Substitutions in a minibinder against ribosomal-protein-alanine N-acetyltransferase

The target was ribosomal-protein-alanine N-acetyltransferase from Sphingomonadales.

Target sequence: MTPGLTLKTYEEGERNAMSDAMEIMGRAFDPAFGEAWTLPQLAGVMTMPGTWLTIARIDAAPVGFALVRSVLDECELLLLAVSPLWRGRGIGEALLLDSLRTARRRGITSMNLEVRASNTAIRLYEKAGFEYVHRRPGYYRGNDGQLHDALSFRIDMLR

Starting binder: MTEADKREAIRVLMDILDAILDAGKYLDELSHRGGDPDARKEYAELDVINQKLLALYGSVSDKATAAFEASQ

The two are predicted to dock like this:
């Protein structure tokens, strides 16, 4: 476990975590792939019922986040991000496992996600028990107009 | 609530979410052109539409949740 690591979960309507998430957002995603969200996008989603945002911090400094949206007994991991300087220290795994634990506590029975086909995080999702579902051709548009496929993954939590 | 009803509710909410994400991206682009009066007008108009999409999401979600809970 990384020393000083804390995770805090924020519910829909709580605004005091959005600036921390946007700081990480600007650093964590390669702009070539169009994966980063804008502040209006994050602000809108944070008003939706069944949404939660978990911020990972080392001491007081935000280093990663996970954003989840639930509908009924299903949810989707919308974003999982770790600051580049803090990668390789288990923070992404901690955020993912915490998100799954939180979903189970809320009675959610499955989690889905979409990820760029070339994203190295796929290994993390597979390790956690996510299974490939299908491909969405050209789902992501990069800044240069290039289209990138998304892969859909799912984990069942009926245990 | 039937499994088909559940699938339809999830599909509708996903479609509304996609529209909200599209609007949020364009709102951000317009916000960087604040010196252009046309961009400011488009921003104001799109923001109204986006708030209506958010309200619709909440309404559909509330109805689906009530039906789901009644079926449990």
């Amino acid at each position: 476990m990384t020393p000083g690591l804390t995770l805090k979960t924020y519910e829909e309507g709580e605004r005091n975590a959005m600036s921390d998430a946007m700081e990480i957002m600007g650093r964590a995603f390669d702009p070539a792939f169009g994966e980063a969200w804008t502040l209006p996008q994050l602000a809108g989603v944070m008003t939706m019922p069944g949404t939660w945002l978990t911020i990972a911090r080392i001491d007081a400094a935000p280093v990663g986040f996970a954003l989840v949206r639930s509908v009924l007994d299903e949810c989707e991991l919308l974003l999982l991000a770790v600051s580049p300087l803090w990668r390789g220290r288990g923070i992404g795994e901690a955020l993912l496992l915490d998100s799954l634990r939180t979903a189970r506590r809320r009675g959610i029975t499955s989690m889905n996600l979409e990820v760029r086909a070339s994203n190295t995080a796929i290994r993390l999702y597979e390790k956690a028990g996510f299974e490939y579902v299908h491909r969405r051709p050209g789902y992501y548009r990069g800044n240069d107009g290039q289209l990138h496929d998304a892969l859909s993954f799912r984990i069942d939590m009926l245990r | 609530m039937t499994e088909a009803d559940k699938r339809e509710a999830i599909r509708v909410l996903m479609d509304i979410l996609d529209a909200i994400l599209d609007a949020g991206k364009y709102l951000d682009e317009l916000s960087h052109r604040g010196g252009d009066p046309d961009a400011r007008k488009e921003y104001a108009e799109l923001d109204v539409i986006n708030q209506k999409l958010l309200a619709l999401y909440g309404s559909v979600s509330d109805k689906a949740t009530a039906a789901f809970e009644a079926s449990q």

No laboratory measurement stood behind any structure or binding outcome here; all were computed predictions.

We began with the starting binder as the reference and a mutant carrying L to F at position 17 and G to L at position 24. It was predicted to diminish binding greatly. In the binder's first helix, L17 had rested against target M48 and R69, while the backbone of G24 had hydrogen-bonded to target T38. The mutant could not be placed reliably on the target. Either larger side chain might have crowded the interface.

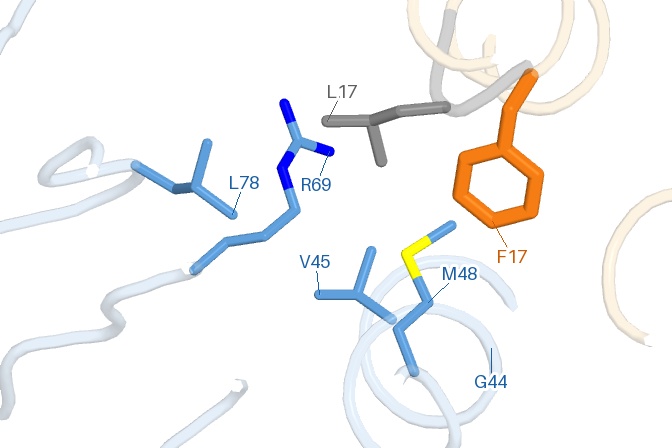
L to F at position 17 near target M48, R69 and L78, with the old side chain gray, the new one orange and target residues blue. The close-ups each come from a single predicted structure, whose polar contacts are dashed; the description keeps to bonds found in a majority of the models.

Next came L to I at position 13 with A to G at position 64, a pair predicted to be highly damaging. L13 had touched target V71, and A64, in the second helix, had only grazed target L72. No dependable binding arrangement emerged. Isoleucine branches closer to the backbone and glycine tends to loosen helices, so either could have contributed.

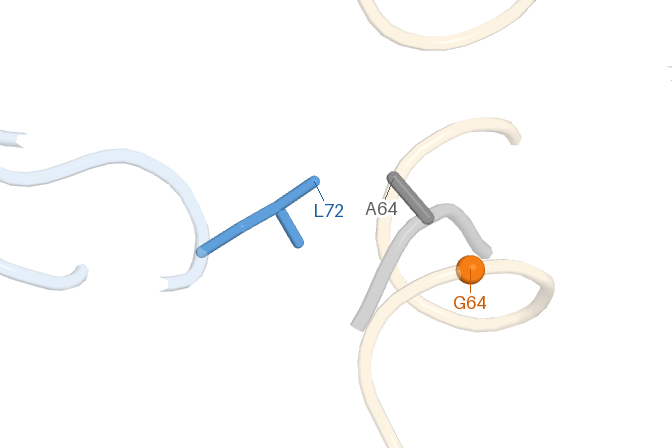
A to G at position 64 beside target L72, with the mutant overlaid on the earlier design's pose.

R to P at position 7, together with G to A at position 24, was predicted to diminish binding sharply. R7 had formed a salt bridge with target E74, and G24 had bonded to target T38, but the mutant's placement was uncertain. Proline removes the charge and disrupts helices, so we could not conclude that alanine alone was too large.

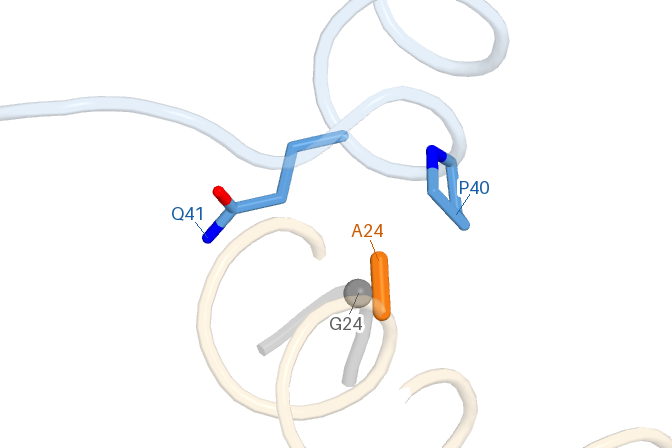
G to A at position 24, shown with target P40 and Q41.

For D to L at position 28 and T to I at position 65, the prediction was a large loss of binding. D28 had lain against target T38 and P40, whereas leucine kept only T38. I65 reached target V71 and L72, where threonine had hardly made contact. However, the binder shifted, and despite some new contacts, K6 lost its salt bridge to target E74, L13 left target V71 and I20 left target M48. The added hydrophobic packing apparently did not make up for this rearrangement.

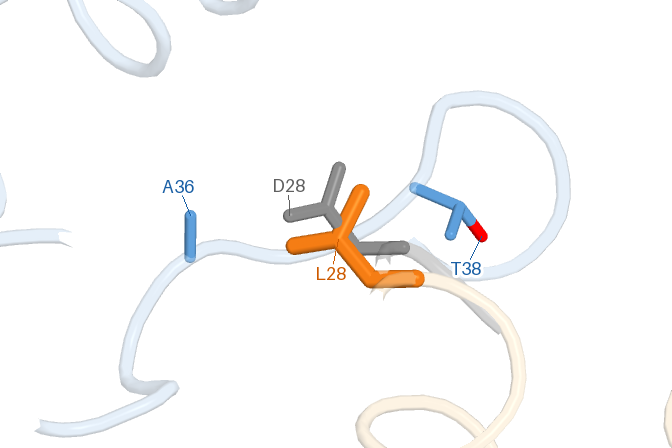
D to L at position 28 near target A36 and T38, with the old binder overlaid on the new pose.

The mutant with M to R at position 1 and K to L at position 25 was predicted to be very damaging. M1, on the binder's opening loop, had covered target L72, while K25 had merely brushed target T38 and Q41. No trustworthy complex was obtained. Putting a charge beside a hydrophobic leucine was one plausible cost, though the two substitutions were not separated.

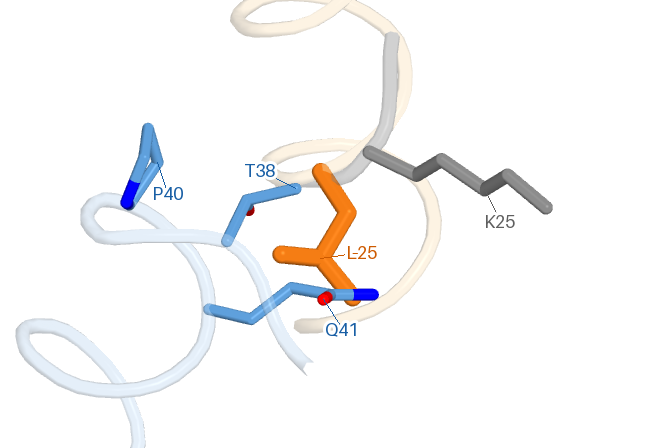
K to L at position 25 near target T38, P40 and Q41, with the mutant overlaid on the earlier design's pose.

On its own, M to R at position 14 was predicted to boost binding. Methionine, midway along the first helix, had scarcely reached target R69. Arginine formed a salt bridge with target E76 and a hydrogen bond with target Y139. It also brought its positive charge close to R69, but the new polar interactions seemed to outweigh that repulsion. This mutant became the reference.

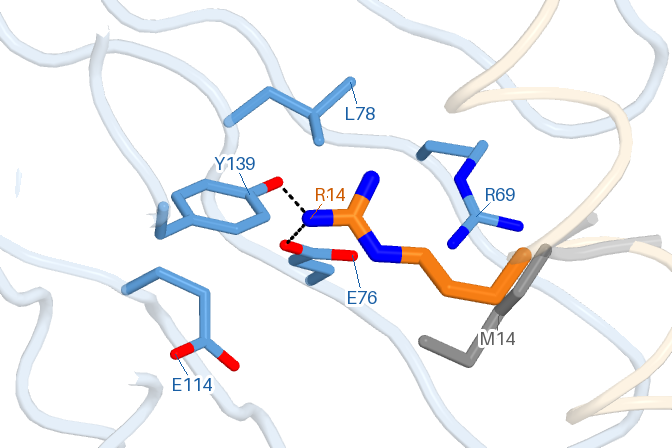
M to R at position 14 among target R69, E76 and Y139.

With R14 in place, L to I at position 54 and A to P at position 64 were predicted to diminish binding severely. L54, in the second helix, had sat against target G44, but isoleucine only skimmed G44 and T47. Proline, like alanine, made little contact with target L72, and binder F68 lost its hold on target D73. Poorer packing at 54 or a helix distorted by proline could have explained the result.

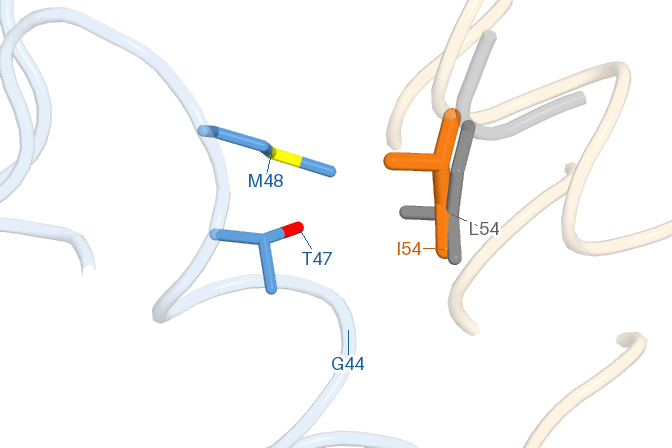
L to I at position 54 facing target G44, T47 and M48.

A single substitution, L to E at position 54, was predicted to be tolerated, with little change in binding. Glutamate leaned on target T47 instead of G44, and binder I20 picked up contact with G44. Position 54 therefore did not seem to require a hydrophobic residue, perhaps because neighboring contacts could compensate. The reference kept its leucine.

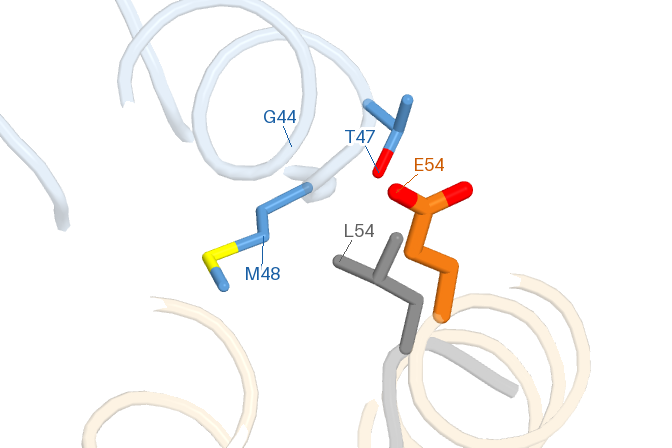
L to E at position 54, shown with target G44, T47 and M48.

Combining G to K at position 24 with F to Y at position 68 was predicted to be strongly damaging. In the reference, G24 bonded to target T38, and F68, late in the second helix, lay across target L72 and D73. The mutant had no convincing placement. Lysine added a long side chain where the backbone had approached the target closely, but this pair alone could not identify the cause.

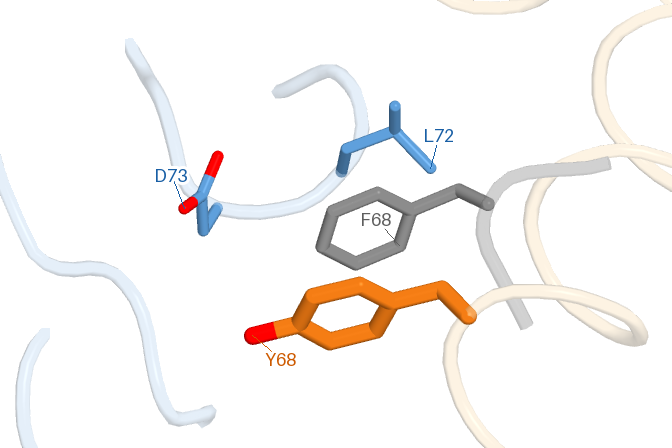
F to Y at position 68 beside target L72 and D73.

K to R at position 6 and D to F at position 28 were together predicted to diminish binding substantially. Arginine preserved lysine's salt bridges to target D73 and E74, but its packing moved from L72 and E74 to D73. F28 lost the contact that aspartate had made with target T38. Binder M1 also left target L72, I10 traded target V71 for L72, and R7 came near the like charge of target R154. Keeping the charge at position 6 was evidently not enough to preserve the fit of this mutant.

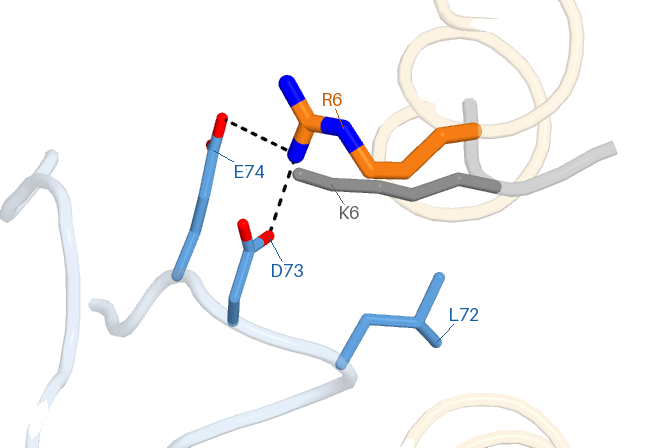
K to R at position 6 with target L72, D73 and E74.

Then came R to T at position 14 with S to Y at position 61, which was predicted to be advantageous. Threonine gave up arginine's bonds to target E76 and Y139, but replaced the charge repulsion with a hydrogen bond to target R69. In the second helix, serine had hardly reached target P49, whereas tyrosine lay against both P49 and G50, a loop whose exposed surface could suit a flat ring. Binder I20 lost contact with target M48. Either substitution, or both, might have supplied the gain, and both were carried into the new reference.

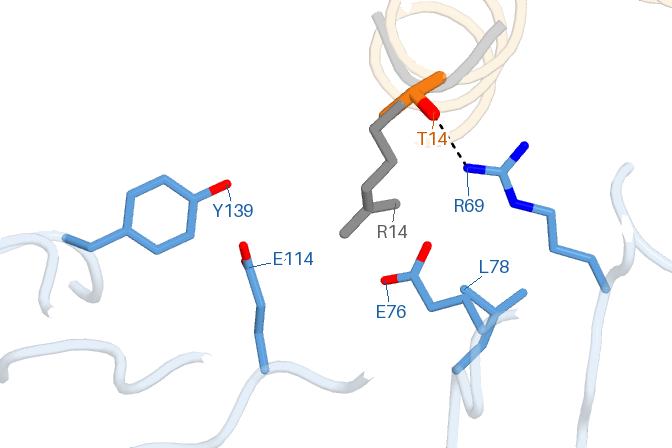
R to T at position 14 among target R69, E76 and Y139.

Against that reference, G to L at position 24 with L to M at position 54 was predicted to diminish binding drastically. L24 lost the backbone bond to target T38 and found no lasting contact, while M54 lay on target M48 instead of G44. The binder shifted. R7 gained a salt bridge to target D73 and D18 gained one to target R69, but K6 lost its bridge to D73 and its packing on L72 and E74. This fitted the idea that a side chain at 24 obstructed close approach, without isolating that effect.

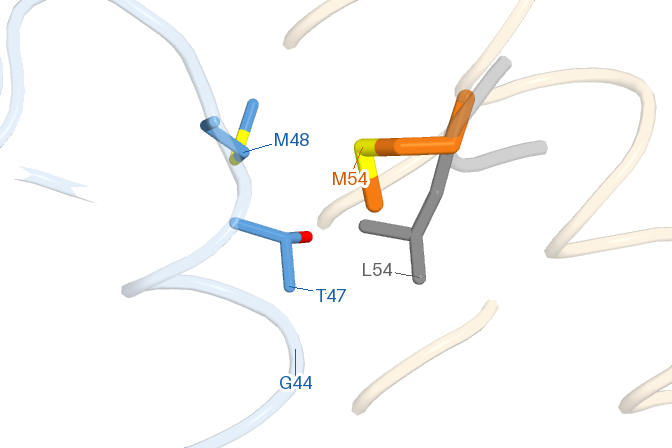
L to M at position 54 near target G44, T47 and M48.

R to F at position 7, paired with L to F at position 54, was predicted to be damaging. F7 gave up the salt bridge to target E74 and made no steady contact in return. F54 kept target G44 and added M48, and binder L17 reached target L78. However, G24 lost its bond to target T38, and both L27 and D28 came away from target P40. The missing charge could have mattered, as could a bulky ring at 54 lifting the neighboring helix.

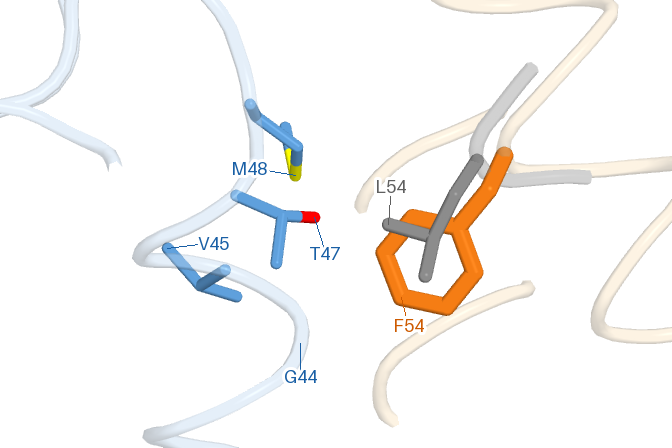
L to F at position 54 facing target G44, V45, T47 and M48.

With D to N at position 28 and F to K at position 68, binding was predicted to diminish considerably. Asparagine retained target T38 but not P40, and lysine retained target L72 but not D73, forming no salt bridge with that aspartate. L54 gained target M48, while K6 lost packing on target E74 and L17 on target R69. The charge at 28 or the broad ring at 68 may have helped seat the binder.

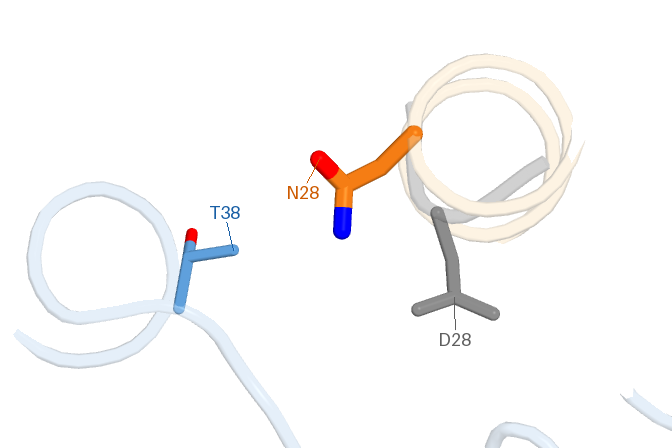
D to N at position 28 beside target T38, with the old binder overlaid on the new pose.

Made alone, F to Y at position 68 was predicted to be tolerated, leaving binding about level. Tyrosine preserved the ring's contacts with target L72 and D73 and added a hydrogen bond to D73, perhaps merely replacing one with water. The reference kept F68. Although the background had changed, this result pointed to K24 as the likelier problem in the earlier mutant containing Y68.

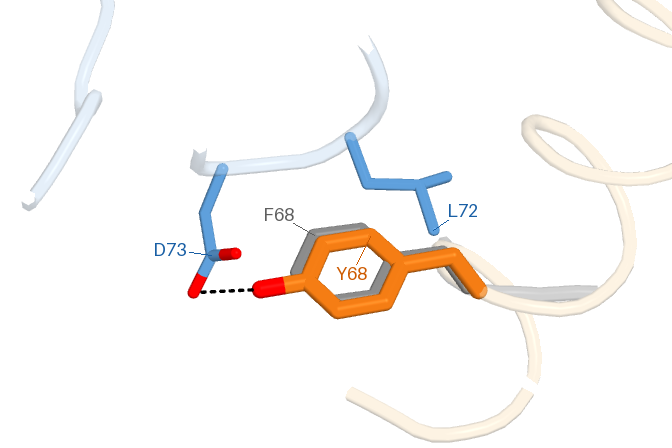
F to Y at position 68, shown with target L72 and D73.

For A to Y at position 64, the prediction was essentially unchanged binding. Even the much larger tyrosine only grazed target L72, as alanine had, suggesting that this position had spare room but little to grip. Binder K6 lost its packing and salt bridge with target E74 at no clear cost, which the contacts did not explain. The reference retained alanine.

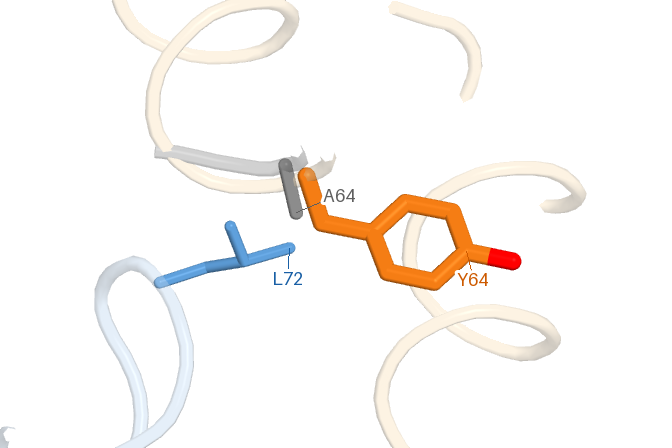
A to Y at position 64 near target L72.

K to E at position 41 of the binder was predicted to be tolerated, with no appreciable gain or loss. Neither side chain at this second-helix position made sustained contact with the target, which probably explained why reversing the charge mattered so little. The reference stayed as it was.

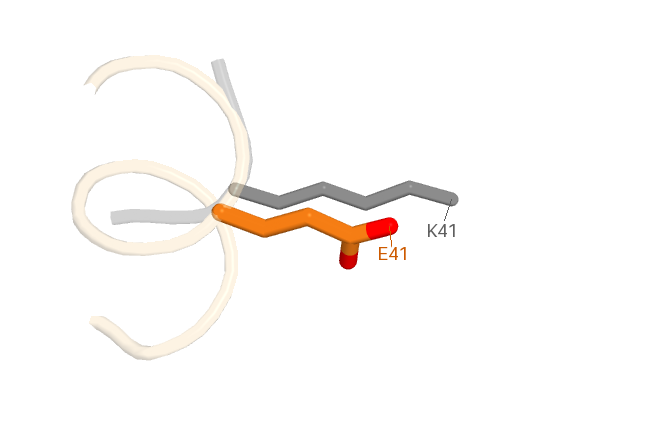
K to E at position 41 of the binder, with no target residue close enough to be drawn.

The best design overall thus differed from the start by M to T at position 14, reached by way of arginine, and S to Y at position 61. It was predicted to bind far better than the starting binder, with a confidently modelled interface.

Final binder: MTEADKREAIRVLTDILDAILDAGKYLDELSHRGGDPDARKEYAELDVINQKLLALYGSVYDKATAAFEASQ

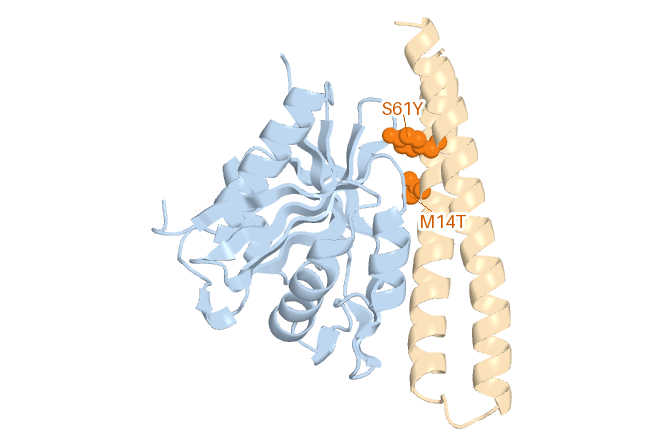
The whole final complex, with the target pale blue, the binder pale orange and side chains that differ from the start as orange spheres.

So what did this target want from a binder? At one end, the predictions favored positive side chains at binder positions 6 and 7 for target D73 and E74, with hydrophobic M1, I10 and L13 around target V71 and L72. An aromatic ring at 68, either F or Y, suited target L72 and D73. In the middle, they favored L17 and Y57 against target M48 and R69, along with a polar partner at 14. Arginine helped there, and threonine did better still when accompanied by a tyrosine at 61 covering target P49 and G50.

At the other end, the favored design set L21 against target W37 and Q41, kept glycine at 24 for close backbone approach to target T38, and placed L27 and D28 by target P40, with D28 also touching T38. Binder position 54 accepted leucine or glutamate, and positions 41 and 64 tolerated glutamate and tyrosine, respectively, without benefit. The predictions argued against adding a side chain at 24, replacing D28, removing the charge at 7, or putting proline or extra glycine into the helices, although each of those warnings came from paired substitutions. Throughout, they favored new contacts that left the binder's grip at both ends intact.